# Reading the interface between a minibinder and a four-helix bundle

The target is a bacterial four-helix bundle protein. Its binding site is mostly helical, mixing nonpolar residues such as Leu39, Val72 and Ile86 with polar and charged ones such as Gln42, Glu79 and Lys116.

Target sequence: MEKLVKTHKDLRIWKSAINMVEEIYKLTYQIPKHEVYELTSQIGRIAVLIPSNIAEGAARNSKKEFLQFLYVALGSLAELETQLIIAHRLHYISSFPDEIIEDVRKPLVGLIKALKRKENE

The binder has 93 residues and meets this site through helices 1 and 4.

Starting binder: NKKKKKKKKRAAILAALELGQAILTKIIELGVKGDDLTFDELKKKAKKKLKKKSKKIKEISKLLGGLLTEEEIIEKIVDSAMDKYKKIKKEVD

Here is the predicted structure of the unmutated complex.
């Protein structure tokens, strides 16, 4: 008997967001130690919000609430990009992690679009 | 002194980024709930909400040595958040 597929753990986007968090944490090892309670802390905090919001949305019984949390996750991703751009411009990290970010952004946008289409139906 | 001034400017930027994330979340909440608000109406509501964070806005102004007024700080934070929201909405619409 197959398990119900409605948990956040069954979502590819949640798994991708977790993988992104792992890679972002590795990337922050390059950031100078004097930033540990500053930029590094902020980057880590915003990165974790992305899978957290996906998971919280998936736990809701409302498509409208799920959409709300997914939009917040996409907003958090935009904030993460901003902080990583700052880290890159300060030469704290050697390259901007485009692929890691896009591996989350594209499926997240796709899921939002799909849910909006079903809401209209 | 230069080093102390740079440290305060960085602290102001980090505090502004934190407020920016919070206000973007609020803008998204208002926009997604289907209130049919225009971008101008969303911006106005976001400014009103951010003004309630007067302690943090005053802290940023102080860290910047008064270079920007509290109103200018609010405007910059809200404008940045609105730009991100507009891009998100365009991407998902």
């Amino acid at each position: 008997m197959e398990k119900l597929v409605k948990t956040h753990k069954d979502l590819r986007i949640w798994k991708s967001a977790i993988n992104m968090v792992e890679e972002i944490y590795k990337l922050t090892y390059q950031i100078p130690k004097h930033e540990v309670y500053e930029l590094t802390s902020q980057i880590g905090r915003i990165a974790v919000l992305i899978p957290s919001n996906i998971a919280e949305g998936a736990a809701r019984n409302s498509k409208k609430e799920f959409l709300q949390f997914l939009y917040v996750a996409l907003g958090s991703l935009a904030e993460l990009e901003t902080q990583l751009i700052i880290a890159h411009r300060l030469h704290y990290i050697s390259s901007f992690p485009d692929e890691i970010i896009e591996d989350v952004r594209k499926p997240l946008v796709g899921l939002i679009k799909a849910l909006k289409r079903k809401e209209n139906e | 002194n230069k080093k102390k001034k740079k440290k305060k400017k960085r602290a102001a930027i980090l505090a502004a980024l934190e407020l920016g994330q919070a206000i973007l979340t609020k803008i998204i909440e208002l926009g997604v709930k289907g209130d049919d608000l225009t971008f101008d109406e969303l911006k106005k509501k976001a400014k009103k909400k951010l003004k309630k964070k007067s302690k943090k806005i005053k802290e940023i102004s102080k860290l910047l040595g008064g270079l920007l007024t509290e109103e200018e700080i609010i405007e910059k934070i809200v404008d940045s958040a609105m730009d991100k929201y507009k891009k998100i909405k365009k991407e998902v619409d």

All structures and binding changes here are computed, and none is confirmed by measurement. Each trial modifies the reference, meaning the best design so far. Residues belong to the binder unless assigned to the target.

## Trial 1

Is Leu14Ile/Lys84Ala/Asp93Ser likely to improve, impair or maintain binding?

Result: It likely impairs binding severely, and the reference stays. No reliable complex emerges. In the reference, Leu14 rests against target Glu38, Leu39 and Gln42, while Lys84 and Asp93 form salt bridges with target Glu79 and Lys116, respectively. Alanine and serine cannot supply those charges, a plausible but unisolated cause.

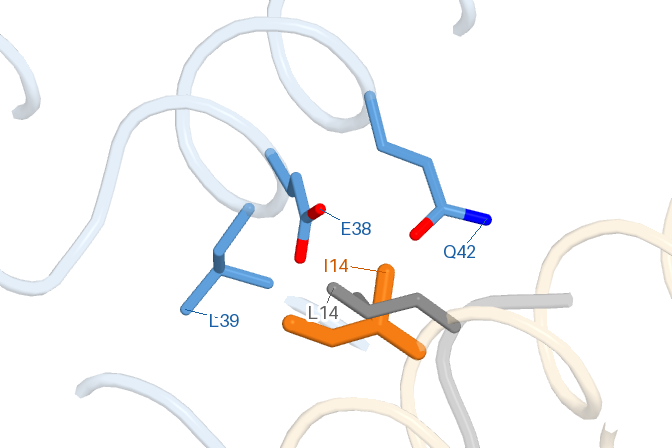
Leu14Ile beside target Glu38, Leu39 and Gln42, with the old side chain gray, the new one orange and target residues blue. Dashes in these pictures mark polar contacts in a single prediction; the text follows the consensus of the predictions, so the two can differ.

## Trial 2

How would Arg10Ile/Leu24Phe/Glu91Lys change the binder's predicted engagement with the target?

Result: Modelled engagement weakens greatly, so the variant is dropped. Its placement is uncertain. Isoleucine gives up Arg10's salt bridge with target Glu35, phenylalanine may crowd Leu24's spot against target Gly75 and Glu79, and lysine reverses a charge beside target Val109. Any of these could contribute.

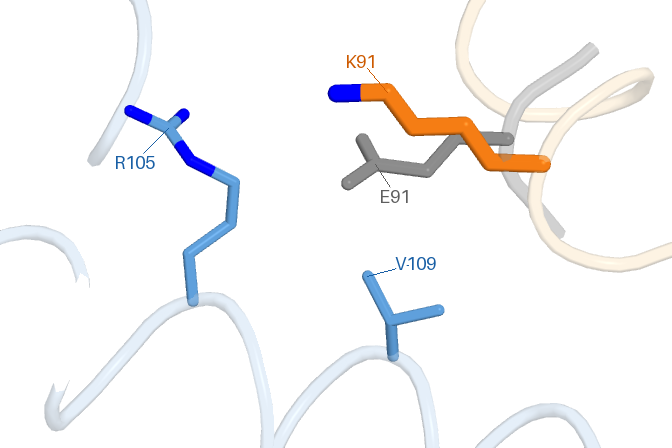
Glu91Lys with target Arg105 and Val109.

## Trial 3

Does Arg10Ile alone damage predicted binding?

Result: It doesn't; predicted binding improves, and this becomes the reference. Position 10, in helix 1, trades its salt bridge with target Glu35 for packing against target Leu90. Covering a nonpolar side chain is probably worth more than that ion pair. Trial 2's failure therefore seems to involve its other replacements.

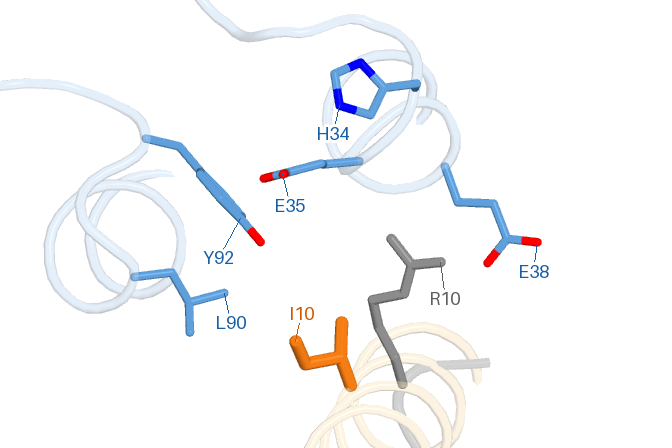
Arg10Ile among target His34, Glu35, Glu38, Leu90 and Tyr92.

## Trial 4

True or false: Ile10Val/Ile28Val strengthens predicted binding.

Result: False; it is expected to be much weaker, and both isoleucines stay. Each replacement removes one carbon from helix 1. Val10 only grazes target Leu90, Val28 still meets target Tyr71 and Val72, and Leu24 loses its packing with target Glu79. Shorter side chains may fill the interface less snugly, though their separate effects are unknown.

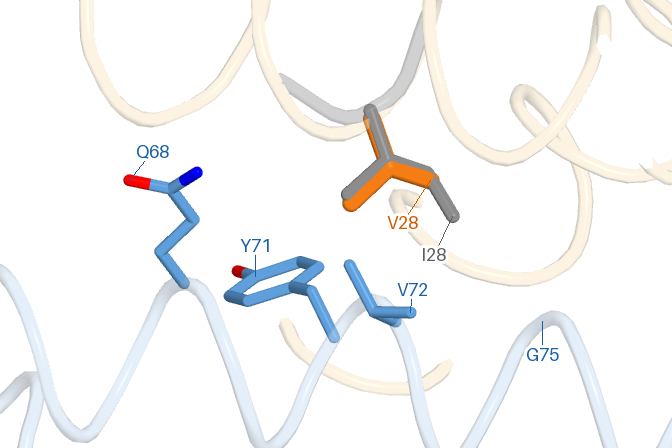
Ile28Val with target Gln68, Tyr71, Val72 and Gly75.

## Trial 5

True or false: compared with the reference, Leu14Lys/Glu18Met changes predicted binding very little.

Result: False; computed binding deteriorates sharply, and the pair is discarded. Lys14 gains salt bridges with target Glu35 and Glu38 but gives up leucine's contact with target Leu39 and its backbone hydrogen bond to target Gln42. Met18 leans on that glutamine, which Glu18 only brushed. Elsewhere, Thr25 leaves target Val72. The new ion pairs apparently cannot repay the lost packing.

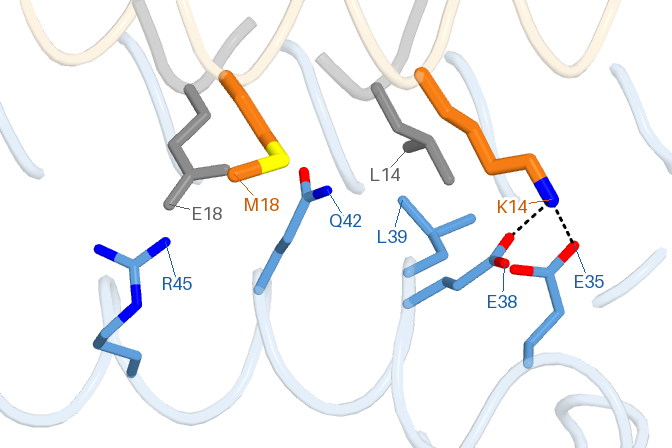
Leu14Lys/Glu18Met with target Glu35, Glu38, Leu39, Gln42 and Arg45.

## Trial 6

Would you expect Lys6Arg/Glu29Pro to improve, impair or maintain binding?

Result: It likely impairs binding, leaving the reference in place. Arg6 hydrogen-bonds to target Tyr92, where lysine had no stable partner, and Pro29 skims target Gln68 as glutamate did. Further off, Leu17 shifts from target Ile86 to Thr82, and Leu24 and Lys84 stop packing against target Glu79. Proline lacks a backbone amide hydrogen and may distort helix 1.

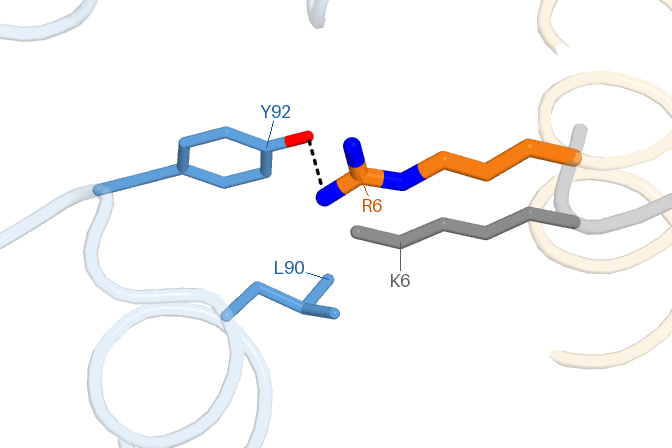
Lys6Arg beside target Leu90 and Tyr92.

## Trial 7

What would Leu24Asp/Lys84Arg do to predicted engagement?

Result: Computed engagement falls steeply, and neither replacement is kept. No dependable binding arrangement is found. Aspartate puts a negative charge where leucine lay against target Gly75 and Glu79, which could repel the glutamate. Arginine keeps the positive charge but may not reproduce Lys84's hydrogen bond to target Thr82.

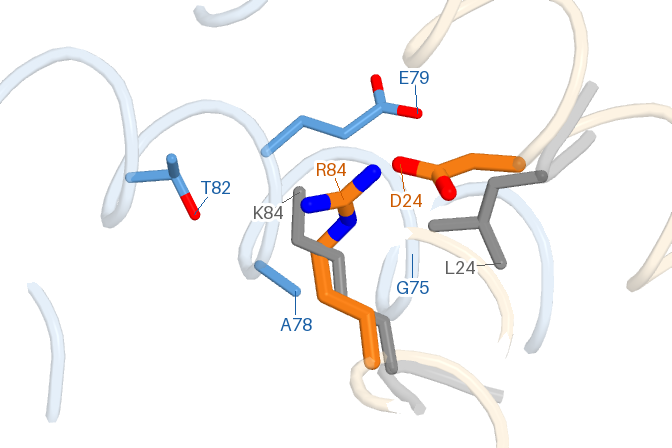
Leu24Asp/Lys84Arg with target Gly75, Ala78, Glu79 and Thr82.

## Trial 8

Does Leu14Ile/Asp93Glu harm predicted binding?

Result: No; modelled binding improves, giving a new reference. Ile14 retains packing with target Glu38 and Leu39 and the backbone hydrogen bond to target Gln42. Nearby, Ile13 gains contact with target Ile86, Leu17 with target Gln83, and Glu18 adds a backbone hydrogen bond to target Gln42. Terminal Glu93 only brushes target Lys116, losing aspartate's salt bridge. Helix 1 may sit better, but neither replacement can take sole credit.

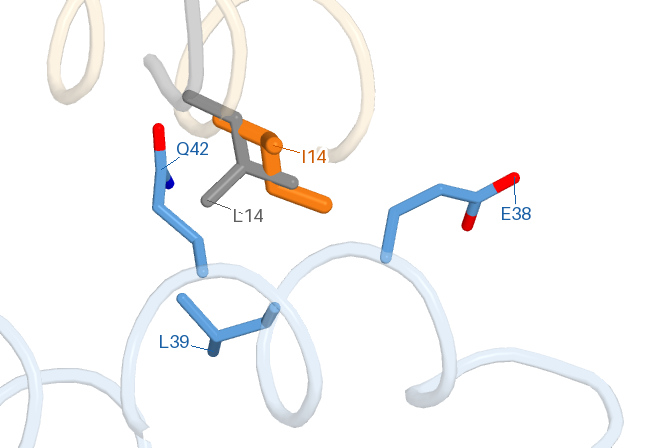
Leu14Ile against target Glu38, Leu39 and Gln42.

## Trial 9

True or false: Lys89Met strengthens predicted binding.

Result: False; binding is predicted to be far weaker, so the reference holds. In helix 4, Lys89 had no lasting target contact, whereas methionine lies against target Lys113. Meanwhile, Leu17 loses target Ile86 and Glu18 loses its hydrogen bond to target Gln42. In this setting, the new contact may come at the expense of helix 1's fit.

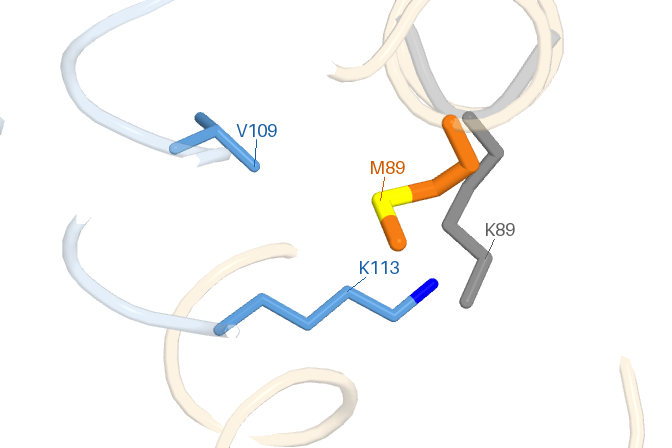
Lys89Met with target Val109 and Lys113, the old binder laid onto the new pose.

## Trial 10

True or false: Thr25Leu/Ile28Val/Glu29Ile leaves predicted binding close to that of the reference.

Result: False; expected binding drops a long way, and the variant is set aside. Ile29 settles against target Val72, but Leu25 only skims it, unlike threonine, and Val28 keeps just target Tyr71. Ile13 loses target Ile86, while Leu24 and Lys84 lose packing with target Glu79. Ile28Val also appears in trial 4, making it a suspect, though it is never tested alone.

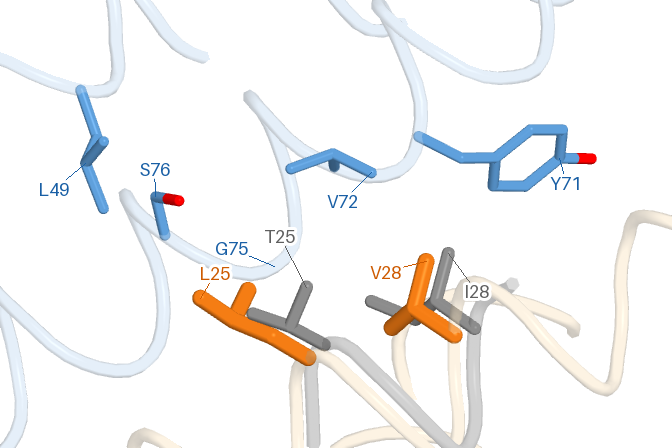
Thr25Leu/Ile28Val with target Leu49, Tyr71, Val72, Gly75 and Ser76.

## Trial 11

Is Ile28Thr/Ile88Trp/Glu91Val likely to improve, impair or maintain binding?

Result: It likely impairs binding greatly, and the reference stands. The binder cannot be placed with confidence. Both isoleucines normally flank target Tyr71, with Ile88 also meeting target Leu74. Threonine may be too polar there and tryptophan too large, while valine forfeits the salt bridge Glu91 makes with target Arg105 in the reference.

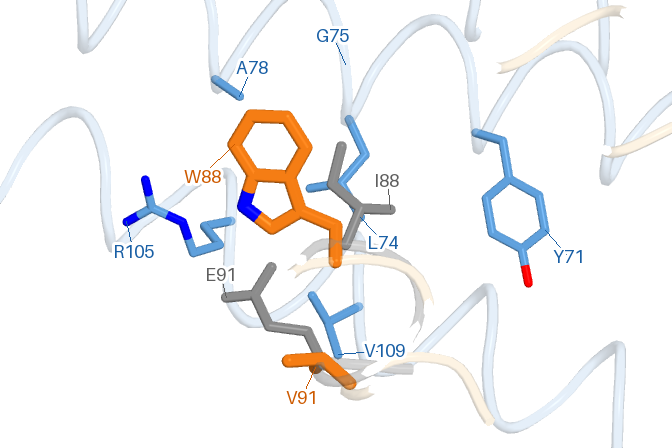
Ile88Trp/Glu91Val near target Tyr71, Leu74, Arg105 and Val109, the variant laid onto the earlier design's pose.

## Trial 12

How would Gln21Ala/Thr25Leu/Lys89Met alter predicted engagement?

Result: Modelled engagement strengthens, and all three replacements enter the reference. Ala21 keeps glutamine's contact with target Glu79 but releases target Ile46. Position 25 moves from target Val72 to Gly75, whose lack of a side chain leaves room for leucine. Met89 now rests on target Tyr71, a good partner for its flexible, nonpolar chain. Since Leu25 and Met89 each appear in earlier losses, their value seems to depend on context, perhaps on space freed by Ala21.

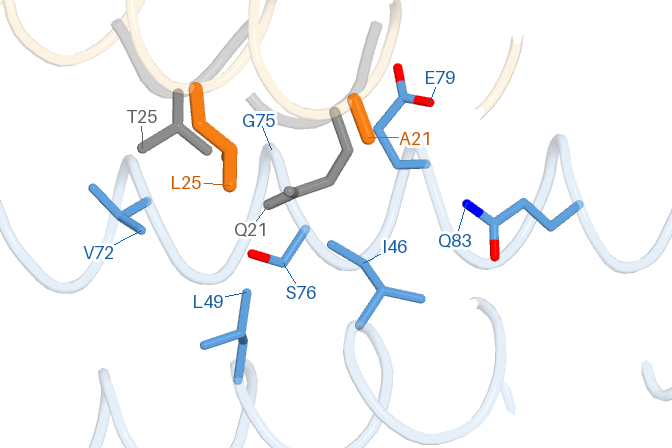
Gln21Ala/Thr25Leu with target Ile46, Val72, Gly75 and Glu79.

## Trial 13

Does Lys26Phe/Glu71Asp/Ser80Phe damage predicted binding?

Result: It does; computed binding suffers badly, and the variant is dropped. No trustworthy complex is obtained. None of the original residues, Lys26 in helix 1 or Glu71 and Ser80 in helix 4, steadily touches the target, so contacts do not explain the loss.

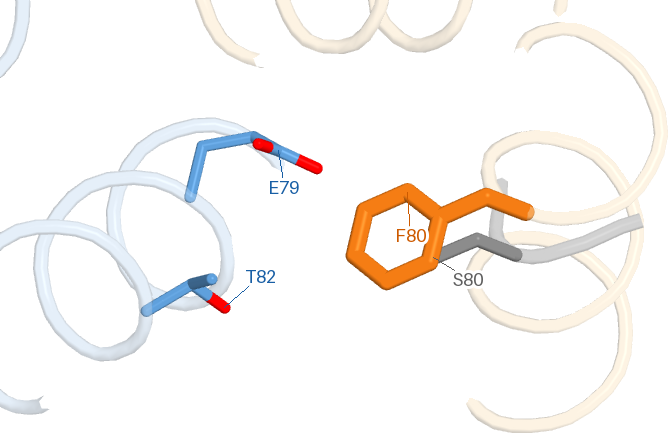
Ser80Phe beside target Glu79 and Thr82.

## Trial 14

True or false: Ala81Arg/Glu93Ser strengthens predicted binding.

Result: False; predicted binding is much weaker, and the reference remains. Arg81, like alanine, finds no stable partner, and Ser93 loses glutamate's light contact with target Lys113 and Lys116. Far away, Ile14 and Glu18 lose their backbone hydrogen bonds to target Gln42. An acidic terminal side chain may help position the binder near those lysines.

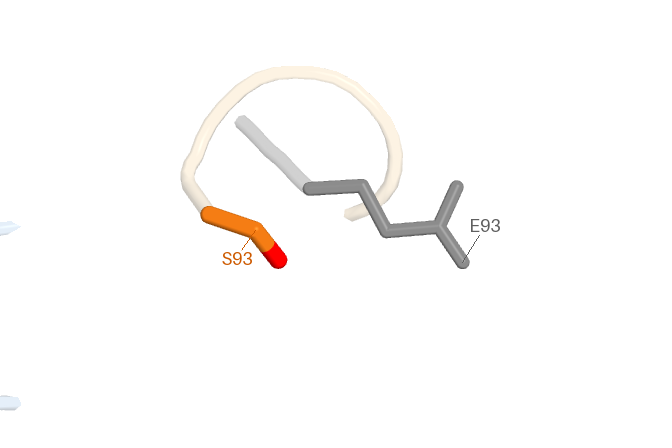
Glu93Ser, with the old binder laid onto the new pose and no target residue close enough to draw.

## Trial 15

True or false: compared with the reference, Lys9Val/Ser80Phe/Ala81Arg changes predicted binding very little.

Result: True; computed binding is about the same, so the reference is retained. Position 9 still has no steady contact. Phe80 now meets target Thr82 and Arg81 forms a salt bridge with target Glu79, but Lys84 stops packing against that threonine. Gains and losses may cancel. Phe80's tolerance here suggests that it does not by itself explain trial 13.

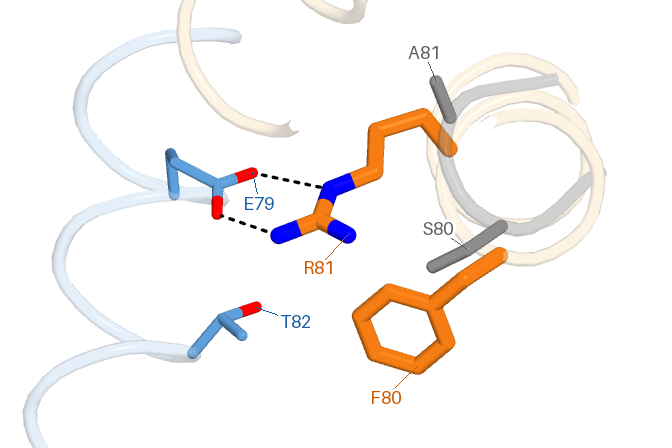
Ser80Phe/Ala81Arg with target Glu79 and Thr82.

## Trial 16

Would you expect Glu29Ile/Ala81Arg to improve, impair or maintain binding?

Result: It likely maintains binding and is not adopted. Ile29 grazes target Val72, where glutamate had no steady contact. Arg81 again pairs with target Glu79 while Lys84 loses packing with target Thr82, so the added charge may be redundant. With Arg81 tolerated twice, suspicion for trial 14 shifts toward Glu93Ser.

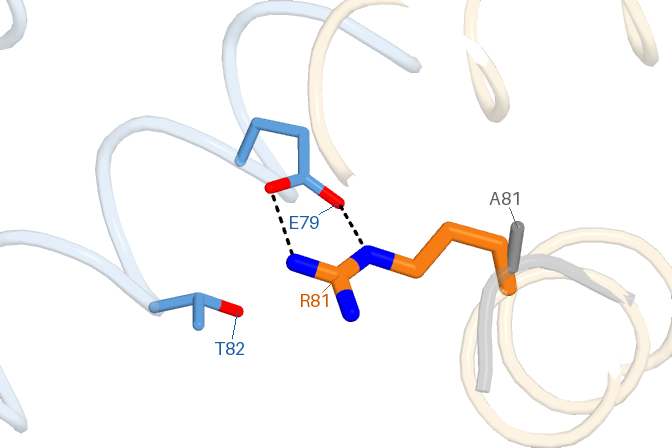
Ala81Arg with target Glu79 and Thr82.

## What the target wants from a binder

The best design comes from trial 12 and carries Arg10Ile/Leu14Ile/Gln21Ala/Thr25Leu/Lys89Met/Asp93Glu. It is predicted to bind far better than the starting binder, with a confidently modelled interface.

Final binder: NKKKKKKKKIAAIIAALELGAAILLKIIELGVKGDDLTFDELKKKAKKKLKKKSKKIKEISKLLGGLLTEEEIIEKIVDSAMDKYKKIMKEVE

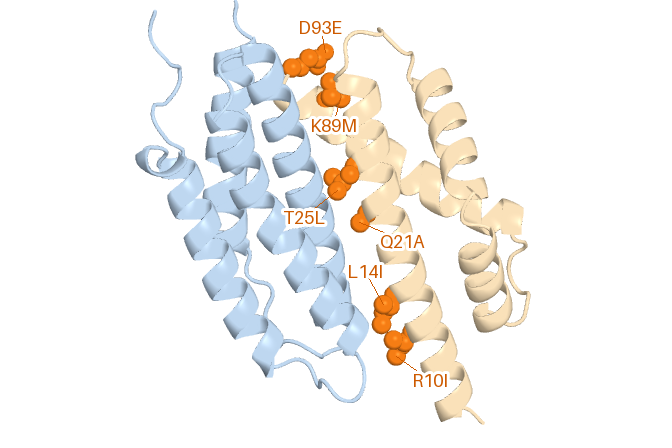
The final complex, with the target pale blue, the binder pale orange and side chains that differ from the start as orange spheres.

Along helix 1, the predictions favor an aliphatic stripe: Ile10 on target Leu90, Ile13 and Leu17 on target Ile86, and Ile14 on target Leu39, with backbone hydrogen bonds from positions 14 and 18 to target Gln42. A small Ala21 accompanies Leu24 and Leu25 over target Gly75, and Ile28 and Val32 cover target Tyr71.

In helix 4, they favor Lys84 against target Glu79 and Thr82, then nonpolar Ile88, Met89 and Val92 around target Tyr71, Leu74 and Ile112. The best design also keeps acidic side chains at 91 and 93.

They disfavor charge at 14 or 24, shortened side chains at 10 and 28, proline at 29, bulky aromatics at 24 or 88, and serine at 93, although all these warnings come from combined replacements. Met89 is favored only in combination, and extra salt bridges bring no predicted gain when existing packing is lost.